Side-chain swaps in a minibinder against a Paenibacillus DNA ligase LigA-related protein

Target, a DNA ligase LigA-related protein from Paenibacillus (possibly one domain of it): MTSRNDDFLTVATIMQRRRQFLVHSFLYYVLDESFISDGQFNDWCRELIQLQADHPDLCADLPYHELTKNLNTDFSAEAMGIGKSDYPLPIVSAALFTLHQHKKSKTAFKNFAEKYGYGLES

Starting minibinder, 69 residues: DSFEKIKKVVKEVLEVLKKFVKGGEDPVEILMKLEYKMFELSRESGIDEDEMYKLFQYVVEKIKKLFKQ

In silico complex, binder last:
Amino acid sequence: MTSRNDDFLTVATIMQRRRQFLVHSFLYYVLDESFISDGQFNDWCRELIQLQADHPDLCADLPYHELTKNLNTDFSAEAMGIGKSDYPLPIVSAALFTLHQHKKSKTAFKNFAEKYGYGLES
Amino acid sequence: DSFEKIKKVVKEVLEVLKKFVKGGEDPVEILMKLEYKMFELSRESGIDEDEMYKLFQYVVEKIKKLFKQ
Repeated sequence: MTSRNDDFLTVATIMQRRRQFLVHSFLYYVLDESFISDGQFNDWCRELIQLQADHPDLCADLPYHELTKNLNTDFSAEAMGIGKSDYPLPIVSAALFTLHQHKKSKTAFKNFAEKYGYGLES
Repeated sequence: DSFEKIKKVVKEVLEVLKKFVKGGEDPVEILMKLEYKMFELSRESGIDEDEMYKLFQYVVEKIKKLFKQ
């Protein structure tokens, strides 16, 4: 039985690792971009798998459950059947923003996203 | 400068945690709202999202005893 604060950090970590998995998978498989090491990505995936196995009752109500519940030791969104159109817009937007920052691009974000085929309008 | 941007991020994380400590909202709802805020902070600060998560975890660990657990 965990305390409320233990659940808070656990929930926060699950949410963070789910977002990291989806963001970096989108970058890698959809945009053919990567700026984190394979080791770092794999470590985040292992942590997420373990957290979801350890806390099944916390996971079902958290964002991106359906996209991440079957993450396995392949660490591959493609092998899980997550295609280009399956990525939620908040993930796509976050991935493009993070890539824009990483590249230190002087191009306005809208024009940067359009180079990758994304019109990220309101 | 970069130090001032980090201070702004820490301040915003502390405000979210203050609301949690005072009660009223479910922790999951607070964290869902924070996800959107962290996206905004990443854009404004130039600190990427993965580094924002590290700052968040750092702040939570530093003030964890304030939660009386």

The site is mostly helical. Target F8, V11, A12 and M15 form a nonpolar patch, with loop residues L62 and P63 nearby. Target Q16, R19, Q20 and H24 make a polar stretch, and the site extends to target A94, F97 and Q101. The three-helix binder meets this surface mainly with its second and third helices. All structures and effects on binding described here are computed, and however reasonable they look, none has been measured. Each mutant is made from the incumbent, the best design so far, and compared with it.

L31->V with F39->Y is computed to be strongly unfavorable. In the starting design, binder L31 on helix 2 nestles among target F8, V11, A12 and M15, while binder F39 lies against target S93 and A94. The mutant cannot be placed reliably on the target. Valine may be too short to fill the nonpolar patch, though the added hydroxyl at position 39 could also contribute.

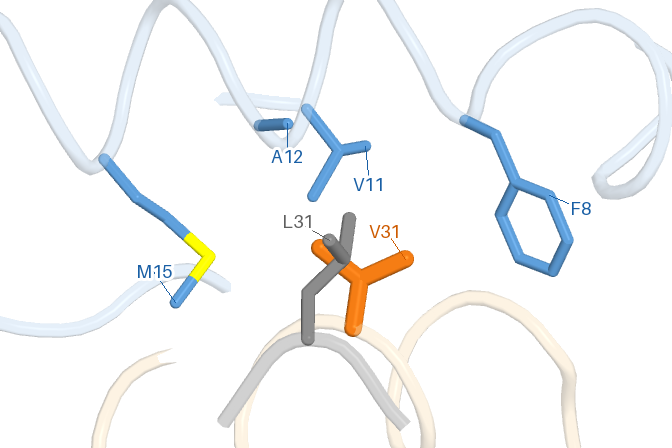
L31->V beside target F8, V11, A12 and M15, with the old side chain in gray, the new one in orange and target residues in blue. These views use one predicted model apiece and draw its polar contacts as dashes; some don't hold up in repeat predictions, and the text doesn't count them.

For L31->F with M32->L, the predicted effect is large and negative. Binder M32 normally rests on target P63, and the mutant has no convincing bound arrangement. A rigid ring may crowd the space that leucine fills at position 31. Both a smaller and a larger residue have now fared badly there, which suggests a close fit, although neither is tested alone.

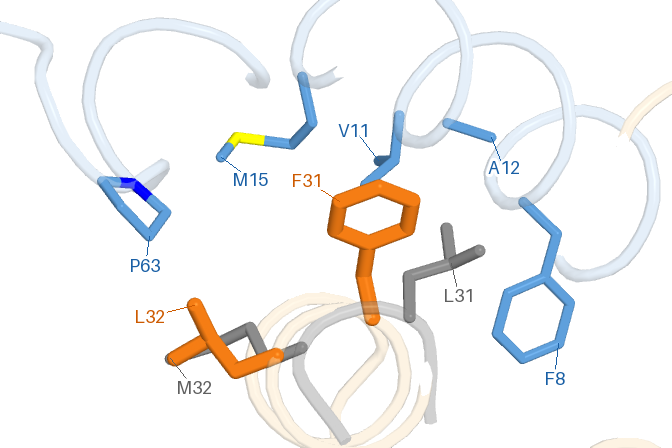
L31->F and M32->L with target F8, V11, A12, M15 and P63.

The mutant carrying E25->S and Y53->R is expected to be a much weaker binder. Binder E25, in a loop, only grazes target R4, whereas binder Y53 on helix 3 lies over target Q16 and Q20 and hydrogen-bonds to target R19. The new contacts are too uncertain to describe, but an arginine so near target R19 plausibly brings charge repulsion.

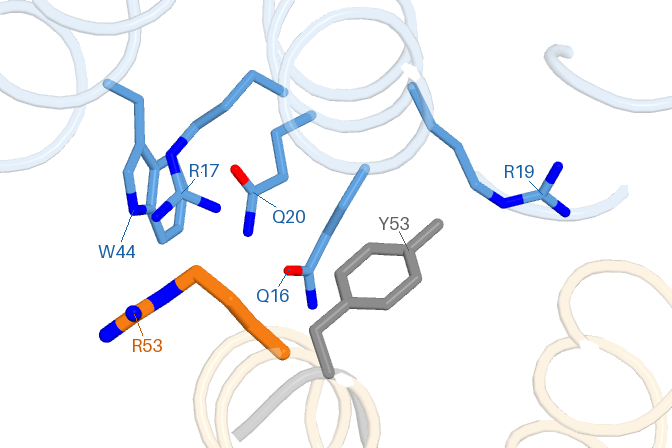
Y53->R among target Q16, R17, R19, Q20 and W44.

Combining E35->V and S42->D is computed to be highly unfavorable. Both original helix 2 residues have polar partners: binder E35 forms a salt bridge with target R19, and binder S42 hydrogen-bonds to target Q101. Valine cannot keep the salt bridge, and aspartate puts a charge where a small hydroxyl sat. Either could explain why no dependable complex emerges.

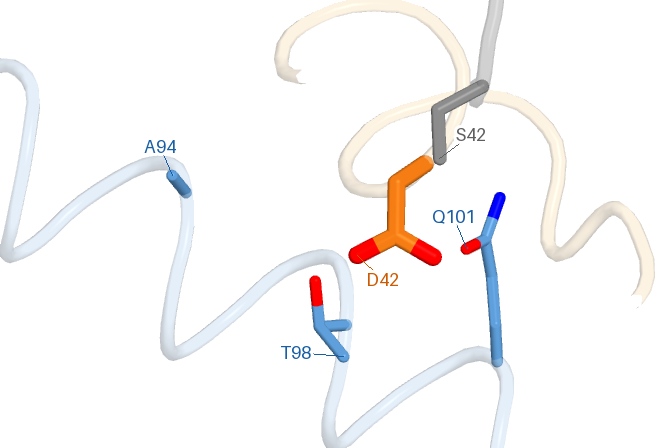
S42->D, laid onto the incumbent's pose, with target A94, T98 and Q101.

F20->V with E25->K has a negative predicted effect. Binder F20 on helix 1 covers target R4 and F8, and the mutant's position on the target is unresolved. Valine probably lacks the ring's reach, while lysine at binder position 25 may be repelled by target R4.

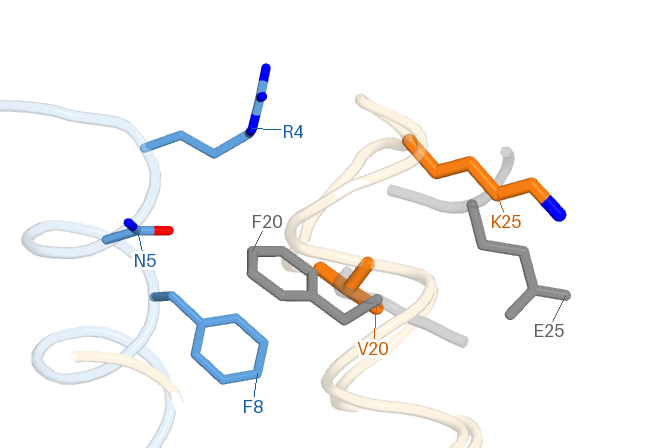
F20->V and E25->K near target R4, N5 and F8.

With M32->W and E35->L, the design is expected to be a far weaker binder. A bulky indole replaces the flexible chain against target P63, and leucine removes the charge paired with target R19. No trustworthy binding mode is found. Loss of that salt bridge is a suspect shared with the E35->V mutant, but crowding at the target loop is also possible.

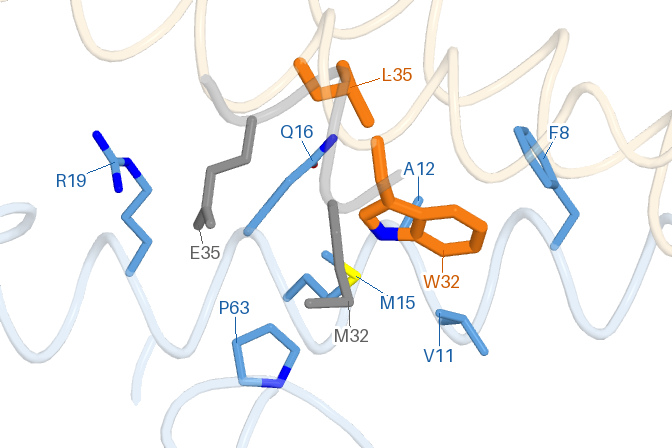
M32->W and E35->L, laid onto the incumbent's pose, with target F8, V11, A12, M15, Q16, R19 and P63.

R43->V with D50->E is computed to be unfavorable. Binder R43 on helix 2 leans on target F97, and binder D50 on helix 3 hydrogen-bonds to target Q20 and H24 while touching target W44. The mutant has no clear placement. Valine may fall short of the aromatic ring, or glutamate's extra carbon may push the carboxylate out of line. The starting design remains the incumbent.

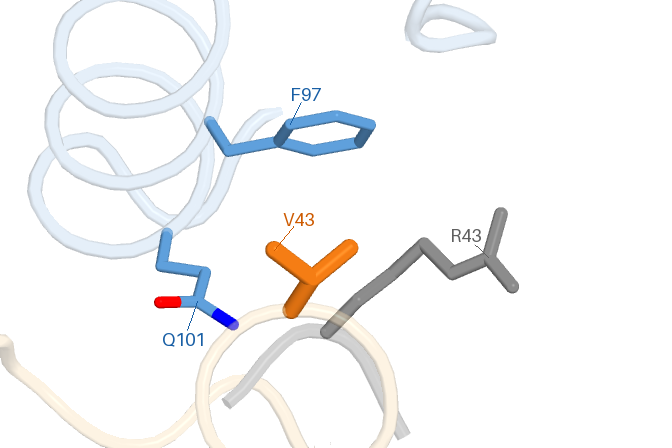
R43->V, laid onto the incumbent's pose, with target F97 and Q101.

For Y53->D with Q57->E, the predicted effect is positive. In place of the tyrosine's hydrogen bond to target R19, binder D53 makes a salt bridge to it, and also hydrogen-bonds to target Q16 and Q20. One turn along helix 3, binder E57 keeps the glutamine's hydrogen bond to target Q16 but drops the one to target T13. Carboxylates likely suit this stretch because its amides and arginine are good hydrogen-bond donors, though the two swaps cannot be judged separately.

The binder also shifts. Its V28 moves from target L62 to V11, its E35 reaches target M15 and its F39 reaches target P90, while helix 1 gives up some contact with target R4 and F8. Both swaps are carried forward.

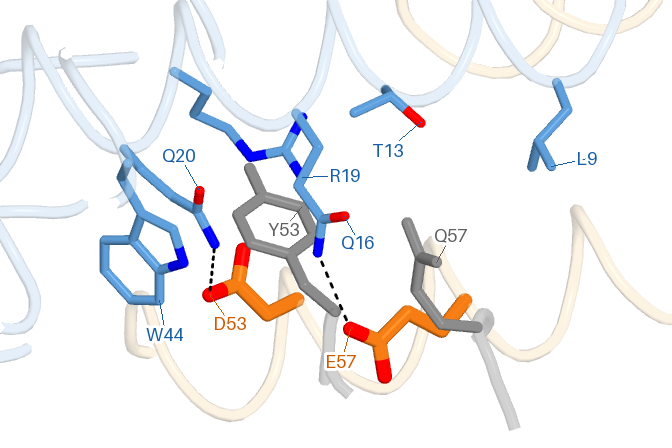
Y53->D and Q57->E with target L9, T13, Q16, R19, Q20 and W44.

The E49->L and M52->D mutant is expected to be a weaker binder than the new incumbent. Binder E49, early in helix 3, pairs with target R19, touches target V23 and makes a backbone hydrogen bond to target T98. Binder M52 only brushes target R19 and A94. Neither replacement holds a steady contact, the binder moves, and its D53 loses the salt bridge to target R19. A charge at position 52 might disturb the binder's own packing, but the leucine could also be responsible.

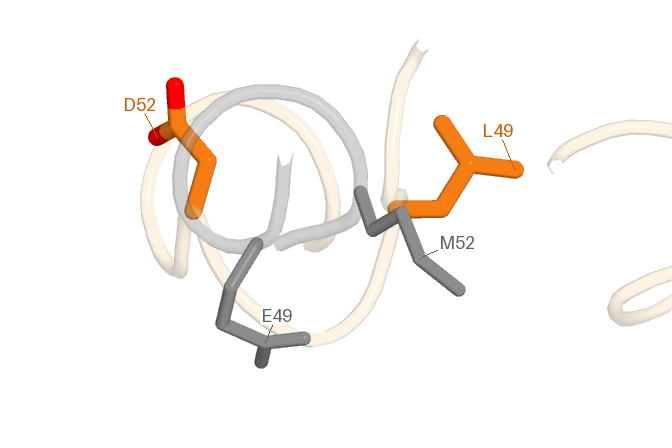
E49->L and M52->D, with the old binder laid onto the new pose.

V60->E alone is computed to be very unfavorable. Binder V60 on helix 3 sits against target F8 and A12, and with glutamate there the complex is no longer well defined. The likely cause is the cost of stripping water from a carboxylate on a nonpolar surface that offers it no partner.

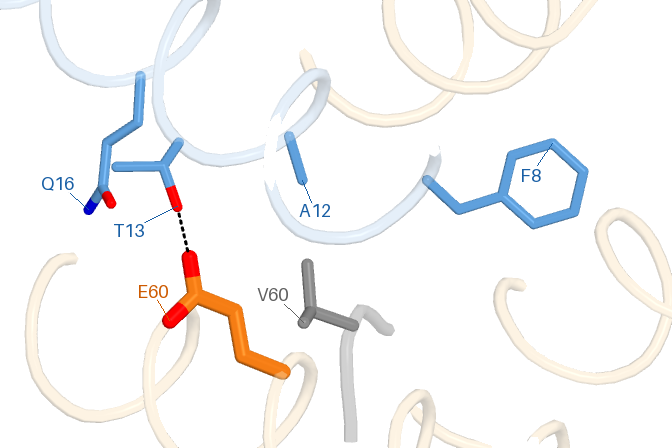
V60->E beside target F8, A12, T13 and Q16.

F56->W is computed to be favorable. The phenylalanine on binder helix 3 touches target A12 and Q16. Tryptophan keeps both, extends to target M15 and R19, and hydrogen-bonds to the backbone of target A12. The indole's broader face and NH donor seem to outweigh the loss of the salt bridge between binder D53 and target R19. Binder E35 also gains contact with target P63, and the mutant becomes the incumbent.

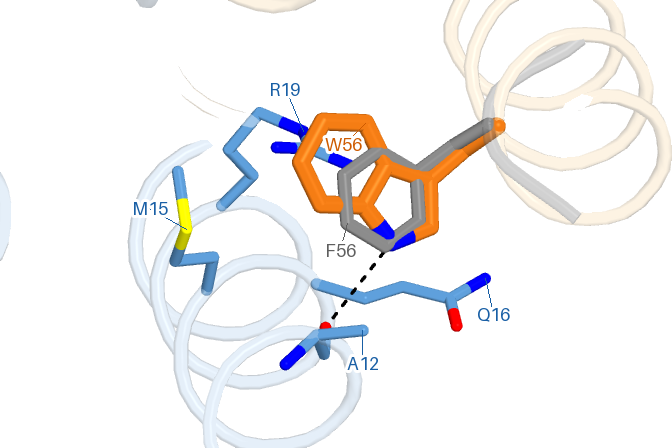
F56->W with target A12, M15, Q16 and R19.

For P27->K, the predicted effect is about neutral. Proline at the start of binder helix 2 touches target N5 and F8. Lysine does the same and adds a hydrogen bond to the backbone of target N5, but binder D53 loses its bond to target Q16. These changes may cancel, and the proline stays.

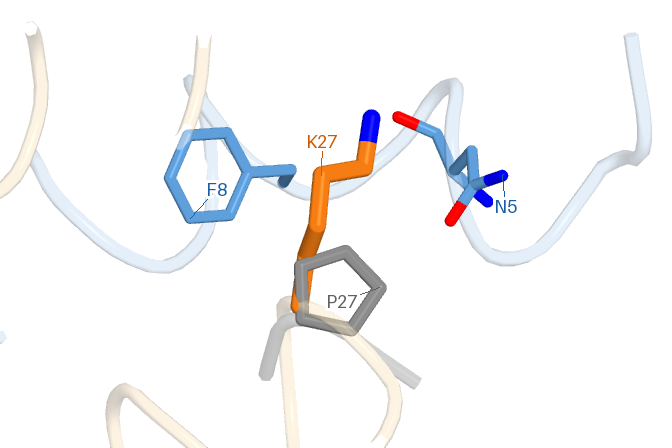
P27->K next to target N5 and F8.

E35->M with F39->Y is expected to give a weaker binder. Methionine keeps the glutamate's contact with target M15 but loses target P63 and the salt bridge to target R19. Tyrosine stays on target Y64 and P90, as phenylalanine does, and adds a hydrogen bond to target R19, which in turn loses contact with binder W56. A neutral hydroxyl may be a poor substitute for the charged partner, consistent with the other mutants lacking binder E35.

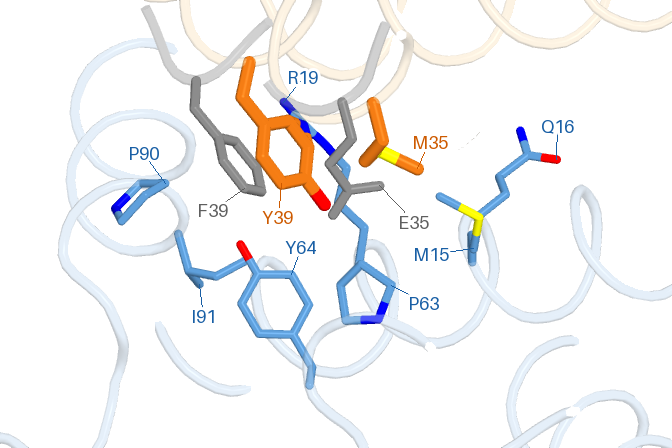
F39->Y and E35->M with target M15, Q16, R19, P63, Y64, P90 and I91.

F67->M is computed to make little difference. Near the end of binder helix 3, phenylalanine only skims target N5, while methionine settles against target N5 and F8. The added contact brings no clear predicted gain, perhaps because it lies at the rim of the interface, and the swap is not kept.

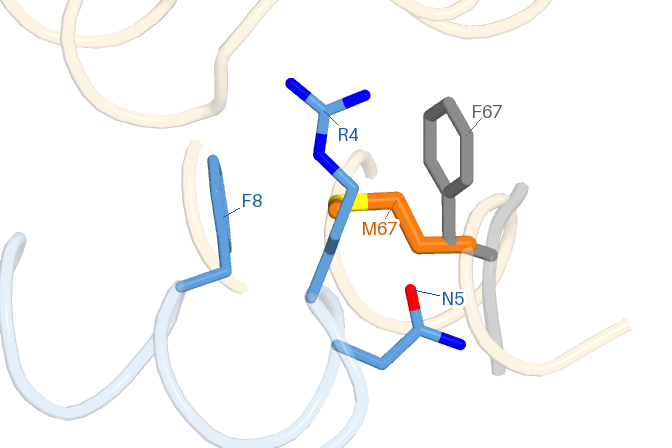
F67->M near target R4, N5 and F8.

F39->I with D53->T has a strongly negative predicted effect. Isoleucine leaves target Y64 and P90 for target R19, and binder M32 and E35 both come away from target P63. Threonine still hydrogen-bonds to target Q20 and has a backbone hydrogen bond with target Q16, but lacks aspartate's charge and its packing against target Q20. Either looser contact with the target loop or a poorer match to the polar stretch could account for the drop.

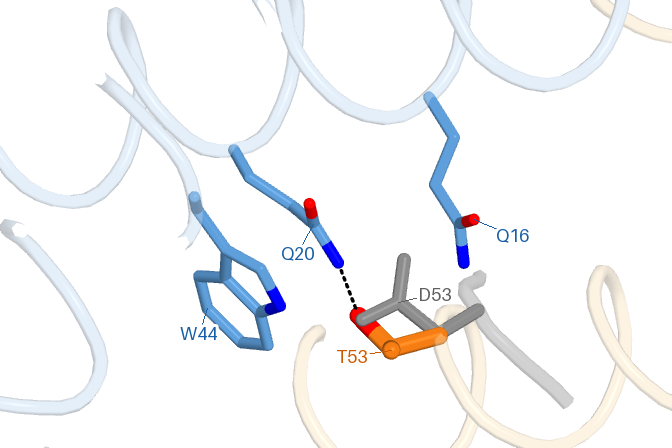
D53->T with target Q16, Q20 and W44.

The mutant with F39->V and K64->I is expected to bind about as well as the incumbent. Valine retains target P90 but not Y64. On binder helix 3, isoleucine keeps the lysine's contact with target L9 and adds target F8. A ring at binder position 39 may therefore be dispensable, or the isoleucine may compensate for its loss. Neither swap is carried forward.

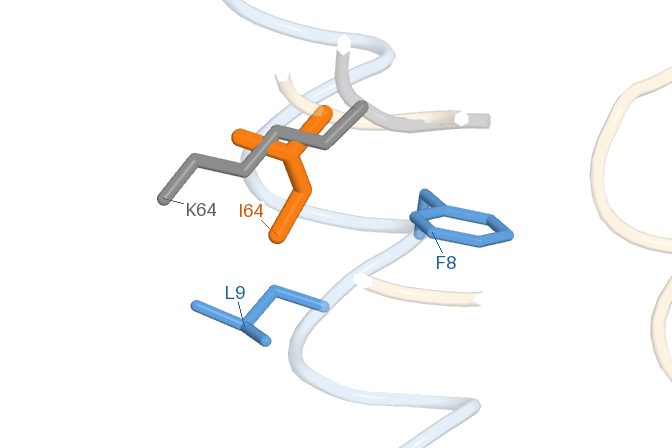
K64->I against target F8 and L9.

S45->A with E49->I is computed to be favorable. Binder S45, at the end of helix 2, scarcely reaches target F97, and alanine has no lasting target contact. Isoleucine gives up the glutamate's contacts with target H24, keeps target V23 and the backbone hydrogen bond to target T98, and now packs against that threonine too. A branched nonpolar side chain plausibly suits these methyl-bearing neighbors, while alanine may steady the binder's helix. Both swaps enter the incumbent.

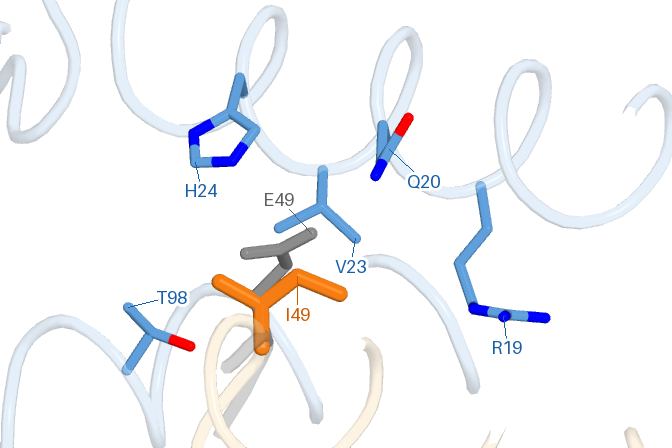
E49->I with target R19, Q20, V23, H24 and T98.

For S42->A with D48->E, the predicted effect is negative. Binder S42 by now has only a glancing contact with target A94, which alanine does not sustain. Binder D48, in the loop before helix 3, touches target T98 and Q101, whereas glutamate holds only T98. Binder D53 also loses its hydrogen bond to target Q16. The shorter acid may fit this turn better, though the serine's role is not separated out.

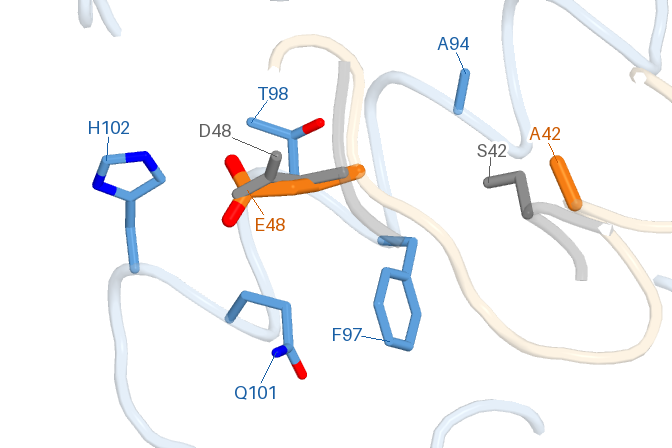
D48->E and S42->A with target A94, F97, T98, Q101 and H102.

I49->L with W56->Y is expected to yield a weaker binder. Leucine still touches target V23 and T98, but the backbone hydrogen bond to T98 is gone. Tyrosine preserves the hydrogen bond to the backbone of target A12 yet no longer covers target M15 and R19. This hints that tryptophan's breadth matters beyond its donor group, although the altered branching at binder position 49 may share the cost.

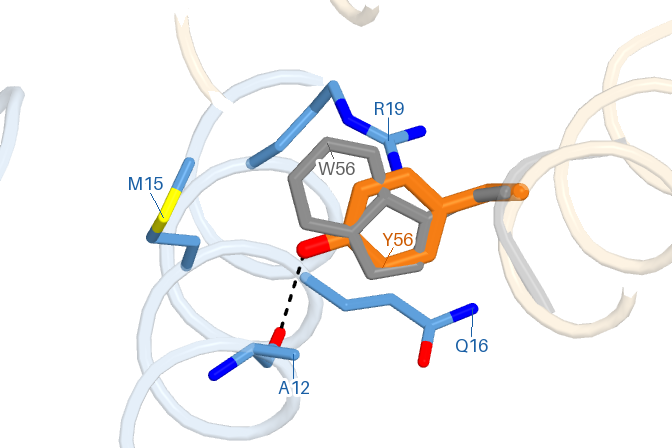
W56->Y with target A12, M15, Q16 and R19.

The best design overall carries S45->A, E49->I, Y53->D, F56->W and Q57->E. It is expected to be a much stronger binder than the starting design, and its interface is predicted with confidence.

Final sequence: DSFEKIKKVVKEVLEVLKKFVKGGEDPVEILMKLEYKMFELSREAGIDIDEMDKLWEYVVEKIKKLFKQ

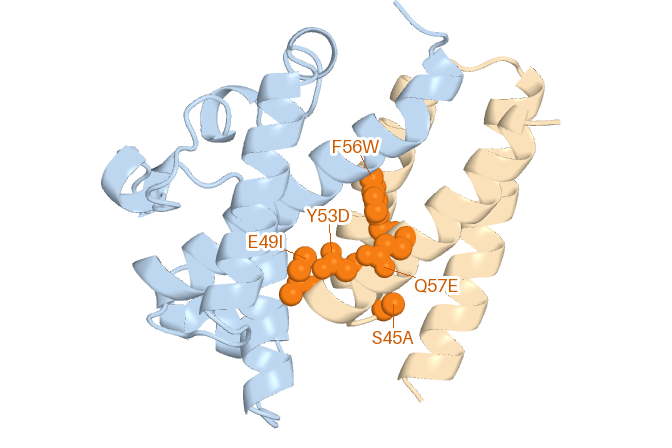
The whole final complex, with the target in pale blue, the binder in pale orange and side chains that differ from the start as orange spheres.

The predictions favor a binder that covers the patch at target F8, V11, A12 and M15 with well-fitted nonpolar side chains: leucine at binder position 31, valine at 60 and tryptophan at 56, which also donates a hydrogen bond to the target backbone. Positions 56 and 60 have the clearest evidence, since each is changed alone. Facing target Q16, R19 and Q20, the predictions favor acids, with binder E35 supplying the salt bridge and binder D53 and E57 accepting hydrogen bonds. Toward target V23, T98 and Q101, they favor binder D48 and I49, with alanine at 45, although these preferences rest on paired swaps.

Binder positions 27 and 67 appear tolerant of the replacements tried, as do 39 and 64 when changed together to valine and isoleucine. The predictions argue most directly against an acid at binder position 60. With less certainty about the individual cause, they also argue against resizing binder L31, removing the charge at 35, placing arginine or threonine at 53, using leucine at 49 and shrinking the ring at 56.